Researcher: The target is a tetratricopeptide repeat protein from Chlamydiota: MASFEKYKKDIPLLVEAGLIAIKQGDEDSAKKLFEGVHAIDPANPNVNMGYALIALHKMDLSVAERKFNEVIAKDKTHYQAKAFLSFTYVLSAIEVKDTQKQLSYLKKGADLAEEVINKSDLQSTRELAQSVLDWETQLQEKAQATRAPGF

The starting design is a 73-residue minibinder: EEEEEEEEEEREERLFLELFDTFVLNVIRRLAKAAGGEEVLEDVESSSSSSSSRKERNEALSVLLDAVDKRNQ

Modelled complex:
């Protein structure tokens, strides 16, 4: 089976084009571009990052969660993936109706966001995680206030 | 005068940030539409003016959270 390793220098361009395609809502192009990354370097974390972001764009939160977790399982310091997973948990909390499940999602997301804030070397990634944490904090307060007044 | 080319890692990071901002706006629009209000959409669009990205996200999310609370009553 022929190796495509000589095309590894093209991976950054394929990833960039794939992310732009997601931003434009062009799912078919995005999938083909990340399939190209996979053919060149199957272990590249941007393969699963790309698929997770495609799923997130479609609000397929369970697929997005699985794909981000696959990235994190191979690299516990992939703080961009952890920031997006935290956001995915916020969205999951908004969709569930059970307050206990909602609070559980918000806690998982807040723990991830706090980790990113404390450990990421990239200021932009820390600021993104802080924004997600602010959202999670507000939702937690609203969810707890809803439970408190009935007592 | 031409700017220096950005490093590959900095360009990728910027693209992820831009994508995140796009997702936040898309979520806000979907939730505002589900709440049935052009009023909510107008508030979000007003909050999206040329301020800093983090400040814009916080303002838009605050408006959206208020709309979600009203819908859930």
């Amino acid at each position: 089976m022929a190796s495509f390793e000589k095309y590894k220098k093209d991976i950054p361009l394929l990833v960039e084009a794939g992310l732009i395609a997601i931003k434009q809502g062009d799912e078919d192009s995005a999938k083909k571009l990340f399939e190209g990354v996979h053919a060149i370097d199957p272990a590249n974390p941007n393969v699963n990052m790309g698929y997770a972001l495609i799923a997130l764009h479609k609000m397929d939160l369970s697929v997005a969660e699985r794909k981000f977790n696959e990235v994190i399982a191979k690299d516990k310091t992939h703080y961009q993936a952890k920031a997006f997973l935290s956001f995915t948990y916020v969205l999951s909390a908004i969709e569930v109706k059970d307050t206990q499940k909602q609070l559980s999602y918000l806690k998982k997301g807040a723990d991830l966001a706090e980790e990113v804030i404390n450990k990421s070397d990239l200021q932009s990634t820390r600021e993104l995680a802080q924004s997600v944490l602010d959202w999670e904090t507000q939702l937690q307060e609203k969810a707890q206030a809803t439970r408190a007044p009935g007592f | 005068e031409e700017e220096e080319e950005e490093e590959e890692e900095e360009r990728e990071e910027r693209l992820f940030l831009e994508l995140f901002d796009t997702f936040v706006l898309n979520v806000i629009r979907r939730l505002a539409k589900a709440a049935g209000g052009e009023e909510v959409l107008e508030d979000v669009e007003s909050s999206s003016s040329s301020s800093s990205s983090r400040k814009e996200r916080n303002e838009a999310l605050s408006v959206l959270l208020d709309a979600v609370d009203k819908r859930n009553q």

Where do they meet?

Modeller: The binder's first helix lies along a largely hydrophobic helical surface that includes target Leu53, Phe84 and Phe87. Its third helix meets target Trp135, Leu139 and Lys142. All structures and outcomes here are computed, with no experiment behind them.

Researcher: The first trial gives the binder isoleucine in place of Leu19, which touches target Ile22, Lys23 and Leu53, and leucine in place of Phe20, which touches target Phe84, Phe87, Leu128 and Val132. What happens?

Modeller: Predicted affinity is lower, and the start remains the incumbent, our running best. No reliable pose emerges. Leucine may underfill the ring's space, but the mutations aren't separated.

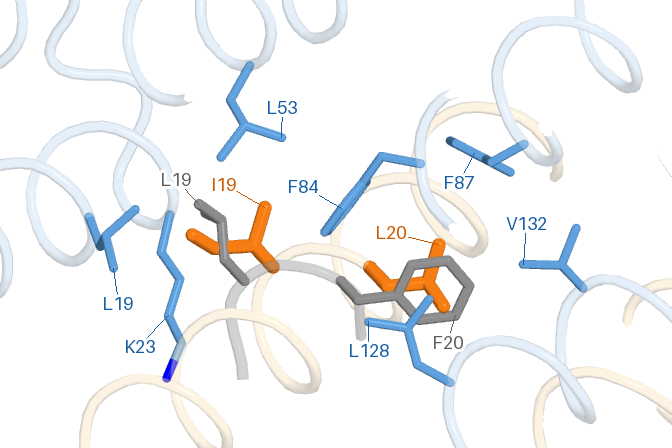
Isoleucine at 19 and leucine at 20 near target Leu53, Phe84 and Phe87, with old side chains gray, new ones orange and target residues blue. Throughout, dashed lines are the polar contacts of just the one model drawn; the text follows the consensus of the predictions, so the two can differ.

Researcher: What about leucine in place of Phe16 and methionine in place of Phe23? Both rings touch target Leu53 and Phe84, among others.

Modeller: The modelled interaction gets stronger, making this the incumbent. Leu16 meets target Leu19, Gln80 and Phe84; Met23 meets target Leu53, Leu56, His57 and Phe87. Slimmer side chains may settle more easily, though either mutation could be responsible.

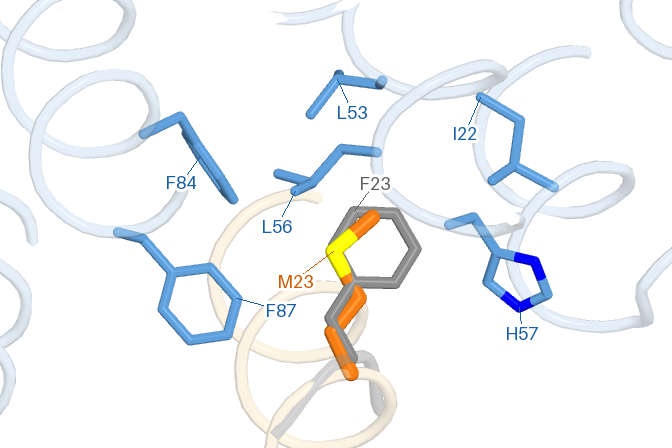
Methionine at 23 among target Leu53, Leu56, His57 and Phe87.

Researcher: Next come tyrosine in place of the noncontacting Glu1, alanine in place of Leu16, leucine in place of Phe20, and isoleucine in place of Val27, which touches target Leu91.

Modeller: Predicted affinity is far lower, with no trustworthy pose. Shrinking binder positions 16 and 20 together probably hollows out the hydrophobic contact.

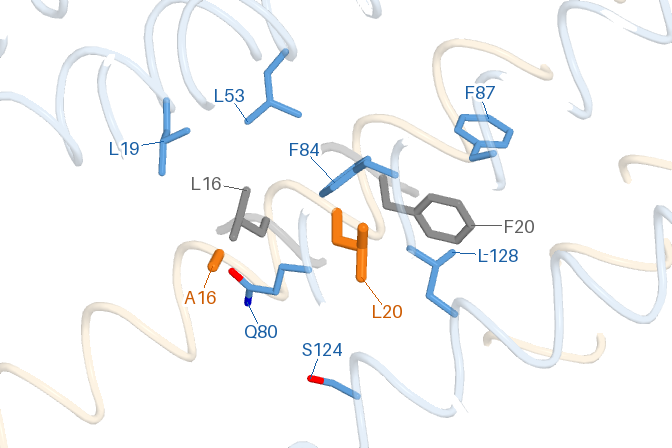
Alanine at 16 and leucine at 20 near target Leu19, Phe84 and Phe87.

Researcher: And threonine in place of Leu16, isoleucine in place of Met23, tryptophan in place of Val27, and methionine in place of Arg30, here paired with target Glu95?

Modeller: The modelled interaction gets much weaker. Trp27 reaches target Met59 and Glu95, but Thr16 keeps only target Phe84, Ile23 loses target Leu53, and Arg30's salt bridge goes. Those losses plausibly outweigh the added bulk.

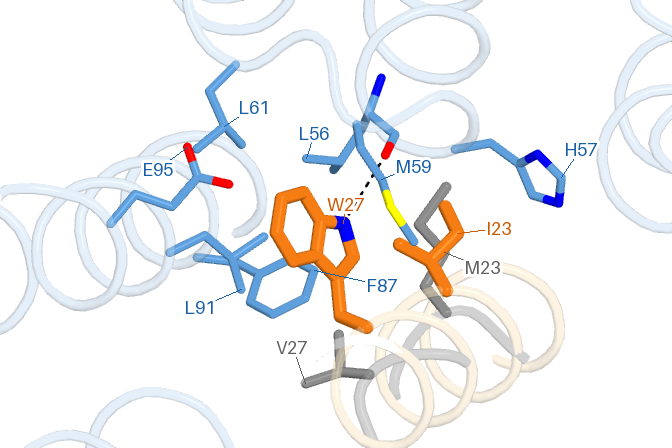
Isoleucine at 23 and tryptophan at 27 near target Leu56, Phe87 and Leu91.

Researcher: Suppose we put valine in place of Leu15, which touches target Glu16 and Leu19, and methionine in place of Val27, beside target Leu91.

Modeller: Predicted affinity is lower. Val15 trades target Glu16 for Ile20, while Met27 spreads onto target Leu56, His57, Met59 and Phe87. The contacts don't readily explain the decline.

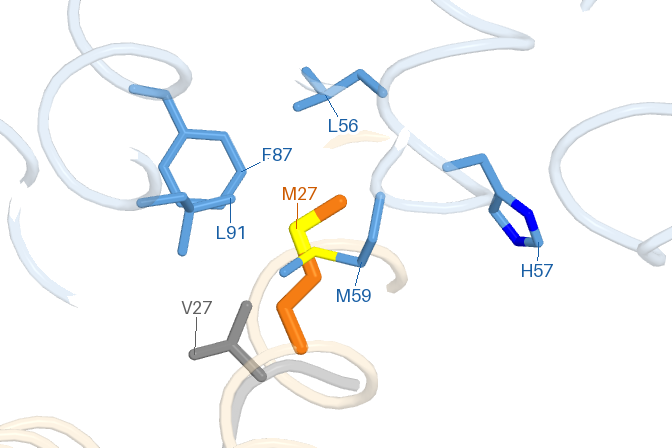
Methionine at 27 near target Leu56, Met59 and Leu91.

Researcher: Now take isoleucine in place of Leu15, methionine in place of Leu61, alanine in place of Ser62, and aspartate in place of Lys70. Leu61 touches target Trp135, Ser62 grazes target Gln138, and Lys70 has no steady partner.

Modeller: Predicted affinity is higher, and all four enter the incumbent. Ile15 adds target Ile20, Met61 keeps Trp135, and Ala62's backbone hydrogen-bonds to Gln138. Asp70 has no steady contact. Binder Asn58 and Leu65 also engage target Trp135, so the third helix may sit better, but no single mutation earns the credit.

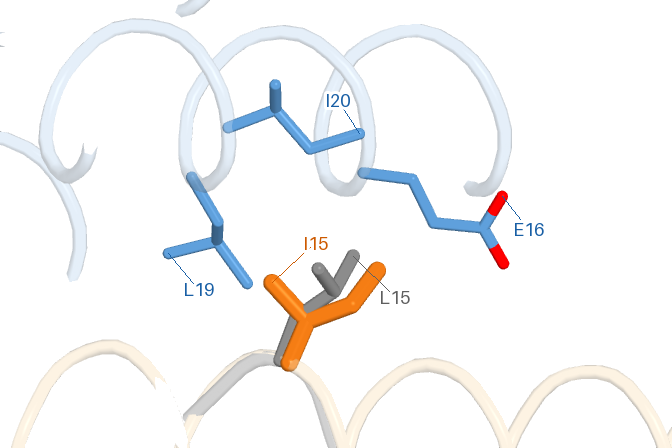
Isoleucine at 15 beside target Glu16, Leu19 and Ile20.

Researcher: How about tryptophan in place of Met61, glycine in place of Leu65, tyrosine in place of Asp66, and glutamate in place of Asp69? Met61 and Leu65 touch target Trp135; Asp66 pairs with target Lys142, which Asp69 grazes.

Modeller: The modelled interaction gets far weaker. Trp61 keeps Trp135 and Glu69 pairs with Lys142, but Tyr66 makes only glancing contact and Gly65 nothing steady. Glycine likely removes useful packing and loosens the helix.

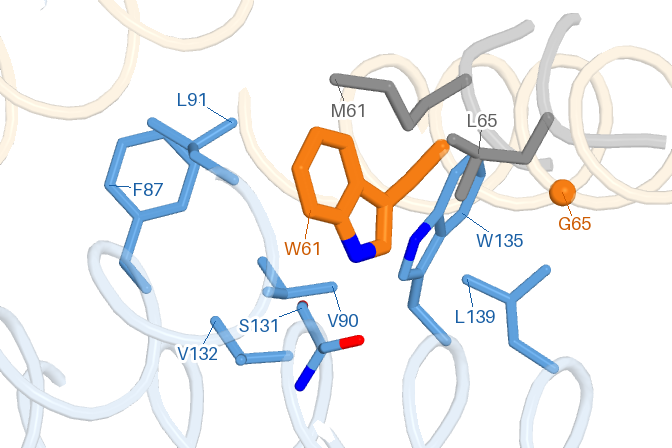
Tryptophan at 61 and glycine at 65 near target Trp135 and Leu139.

Researcher: What of leucine in place of Glu12, which brushes target Glu16 and its neighbours, with isoleucine in place of Leu19, against target Ile22, Lys23 and Leu53?

Modeller: Predicted affinity is about unchanged, so the incumbent stays. Leu12 rests on target Glu16, and Ile19 swaps target Leu53 for Leu19. That tolerance points toward the loss of Phe20 as the first trial's problem.

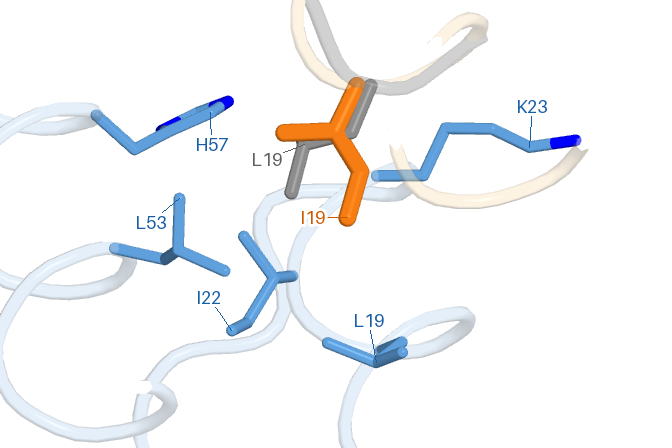
Isoleucine at 19 near target Leu19, Ile22 and Lys23.

Researcher: Consider phenylalanine in place of Val24, tyrosine in place of Arg30, isoleucine in place of Met61, and glutamine in place of Asp69. Val24 touches target Phe87 and Trp135; the others meet target Met59, Trp135 and Lys142, respectively.

Modeller: Predicted affinity is much lower. Phe24, Ile61 and Gln69 keep those partners, but Tyr30 loses Met59. Binder Phe20 and Asn58 lose target Trp135, perhaps because the new ring at 24 crowds it.

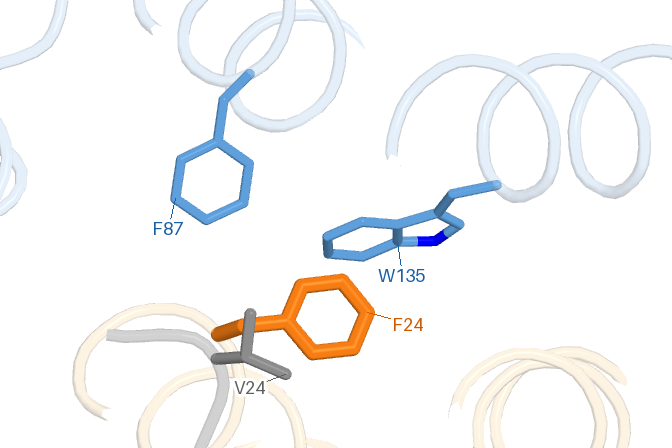
Phenylalanine at 24 beside target Phe87 and Trp135.

Researcher: And aspartate in place of Glu8, on target Pro12, with threonine in place of Arg11, which pairs with target Glu16?

Modeller: The modelled interaction holds steady, and neither is kept. Both still touch their partners, although the salt bridge goes and Asp8 lies near Glu16's like charge. These peripheral charges seem to matter little.

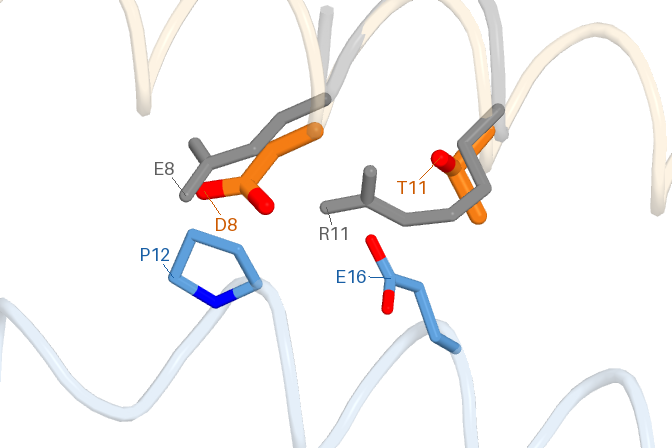
Aspartate at 8 and threonine at 11 near target Pro12 and Glu16.

Researcher: Take aspartate in place of Leu19, beside target Lys23 and Leu53, and leucine in place of Phe20, whose partners now include target Trp135.

Modeller: The modelled interaction gets far weaker. The pose shifts: Asp19 pairs with Lys23, and Leu20 moves to target Leu53, Gln80 and Phe84. A salt bridge apparently can't replace the lost hydrophobic fit.

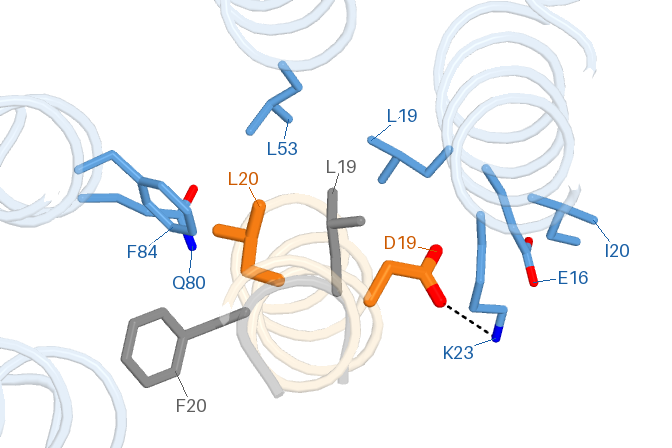
Aspartate at 19 and leucine at 20 near target Lys23, Leu53 and Phe84.

Researcher: What about glutamine in place of Glu13, on target Leu122, and glutamine in place of the noncontacting Arg71?

Modeller: Predicted affinity is similar, leaving the incumbent in place. Gln71 stays free, while Gln13 hydrogen-bonds to target Gln80, Ser124 and Thr125. Those bonds may merely replace bonds to water.

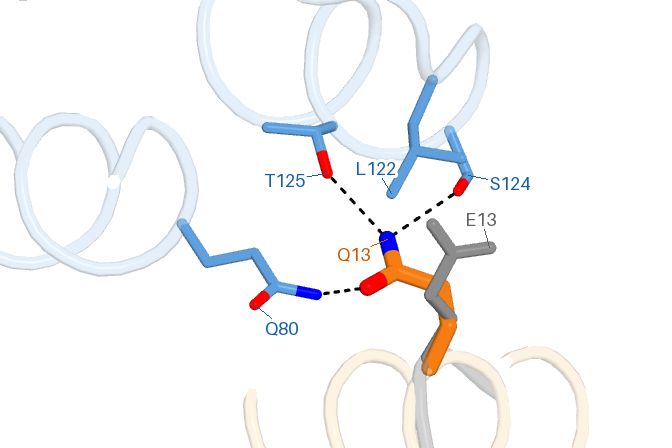
Glutamine at 13 near target Gln80, Ser124 and Thr125.

Researcher: Then lysine in place of Gly37, a loop residue with no steady contact, and methionine in place of Asp69, which grazes target Lys142?

Modeller: The modelled interaction gets stronger, and the incumbent takes both. Met69 lies against target Gln102, Leu139 and Lys142, while Lys37 has no steady partner. Methionine's long nonpolar chain is the likelier contributor, though a loop effect remains possible.

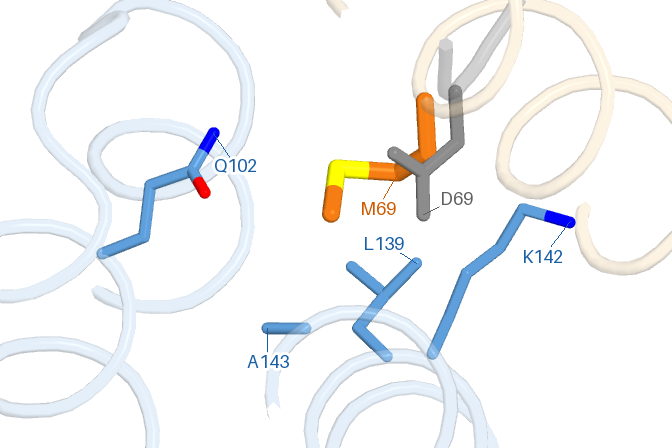
Methionine at 69 near target Gln102, Leu139 and Lys142.

Researcher: How do valine in place of Leu19 and arginine in place of Asn58 fare? Asn58 hydrogen-bonds to target Ser131 and Trp135.

Modeller: Predicted affinity is essentially level, so neither is adopted. Val19 gives up target Ile22 and Leu53 but touches target Leu19 and Lys23. Arg58 preserves the hydrogen bonds, which may explain its tolerance.

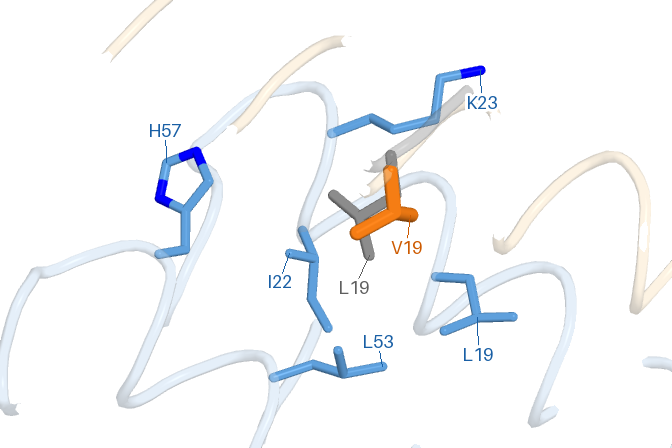
Valine at 19 near target Leu19, Lys23 and Leu53.

Researcher: And valine in place of Leu19 with lysine in place of Asn72, which brushes target Ile94?

Modeller: Again the modelled interaction hardly changes, and the incumbent stands. Val19 sits as before. Lys72 bonds to the backbone of target Ile94 and Val96, possibly offset by binder Gln73 losing target Thr146.

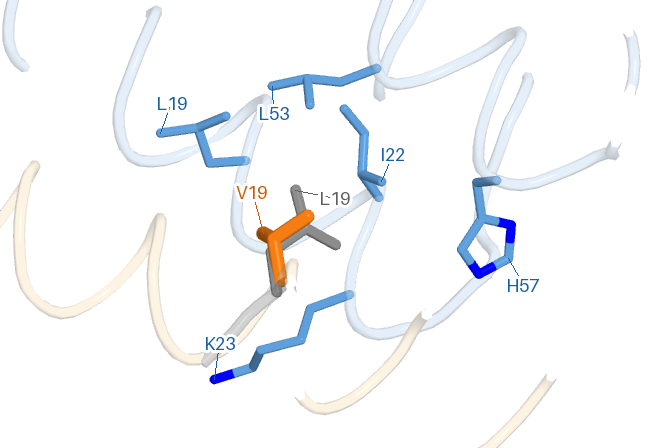
Valine at 19 with target Leu19, Ile22 and Lys23.

Researcher: Next are aspartate in place of Glu13, valine in place of Thr22, threonine in place of the noncontacting Ser48, and leucine in place of Asp66. Glu13 bonds to target Ser124, Thr22 touches target Lys23, and Asp66 pairs with target Lys142.

Modeller: Predicted affinity stays about the same, and none is kept. Asp13 adds bonds to target Gln80 and Thr125, Val22 only skims Lys23, and Thr48 stays free. Leu66 lies on target Leu139 and Lys142, perhaps compensating for the salt bridge.

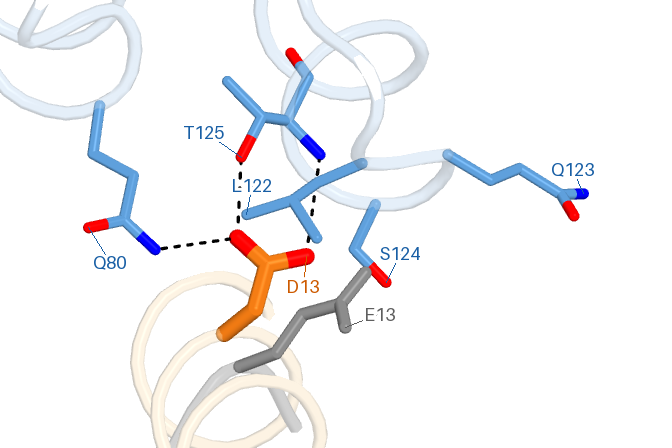
Aspartate at 13 near target Gln80, Ser124 and Thr125.

Researcher: What about asparagine in place of Arg30, on target Met59, and aspartate in place of Leu65, on target Ile94, Trp135 and Leu139?

Modeller: Predicted affinity is far lower. Asn30 loses contact. Asp65 hydrogen-bonds to target Trp135 and Gln138 but leaves Ile94, and binder Phe20 and Val24 lose Trp135. A charge probably suits this nonpolar patch poorly, though Asn30 may share the blame.

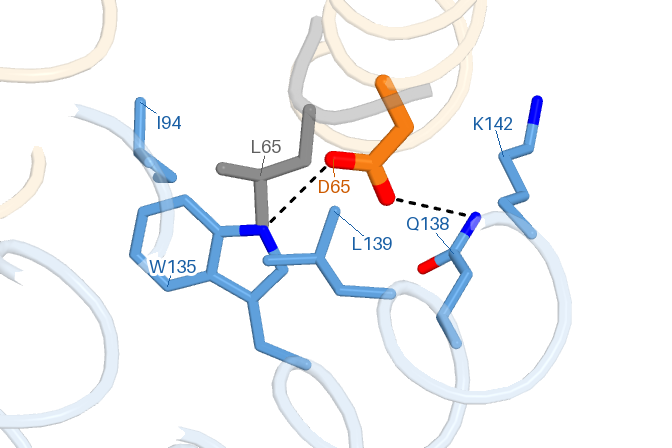
Aspartate at 65 near target Trp135, Gln138 and Leu139.

Researcher: And asparagine in place of Glu5, proline in place of Glu8, phenylalanine in place of Met23, and lysine in place of Arg71? Glu8 touches target Pro12, Met23 sits by target Leu53 and Phe87, and the others have no steady partners.

Modeller: The modelled interaction is comparable, so the incumbent remains. Pro8 grazes Pro12, Asn5 and Lys71 stay free, and Phe23 trades target Phe87 for Ile22 and Phe84. The ring's tolerance hints that Leu16 drove the second trial's gain, without proving it.

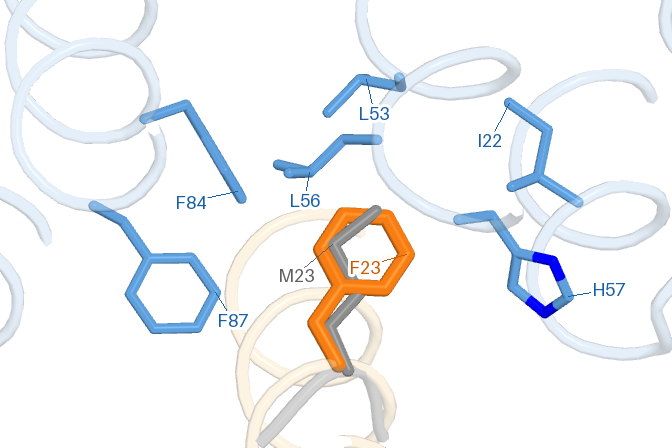
Phenylalanine at 23 near target Ile22, Leu53 and Phe84.

Researcher: Which design is best overall?

Modeller: The one from the thirteenth trial, with predicted affinity far higher than the start's and a confidently modelled interface: EEEEEEEEEEREERILLELFDTMVLNVIRRLAKAAGKEEVLEDVESSSSSSSSRKERNEAMAVLLDAVMDRNQ

It carries Ile15, Leu16, Met23, Lys37, Met61, Ala62, Met69 and Asp70.

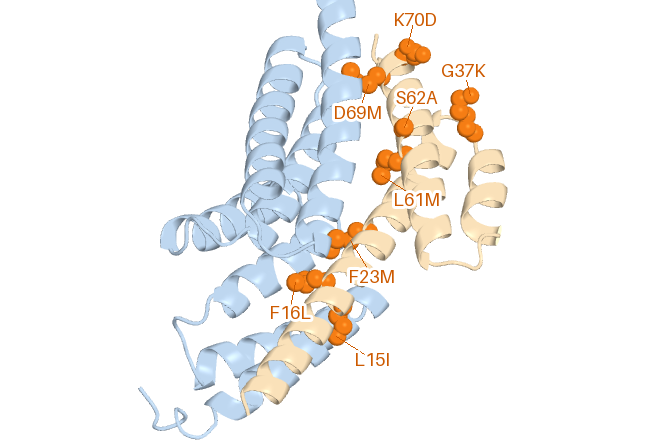
The final complex, target pale blue and binder pale orange, with side chains that differ from the start as orange spheres.

Researcher: What does this target want from a binder?

Modeller: The predictions favor hydrophobic faces on both contacting helices. On the first, that means leucine at 16, phenylalanine at 20, methionine or phenylalanine at 23, and compact valines at 24 and 27, covering target Leu53, Phe84, Phe87 and Leu91. Position 19 accepts leucine, isoleucine or valine. On the third, they favor Met61, Leu65 and Met69 along target Trp135 and Leu139. Peripheral polar positions are forgiving, but extra hydrogen bonds there bring little.

They disfavor small residues at 16, leucine at 20, bulk at 24 or 27, aspartate at 19, glycine or aspartate at 65, and replacing Arg30. Each of those warnings rests on combined mutations, so each is an inference.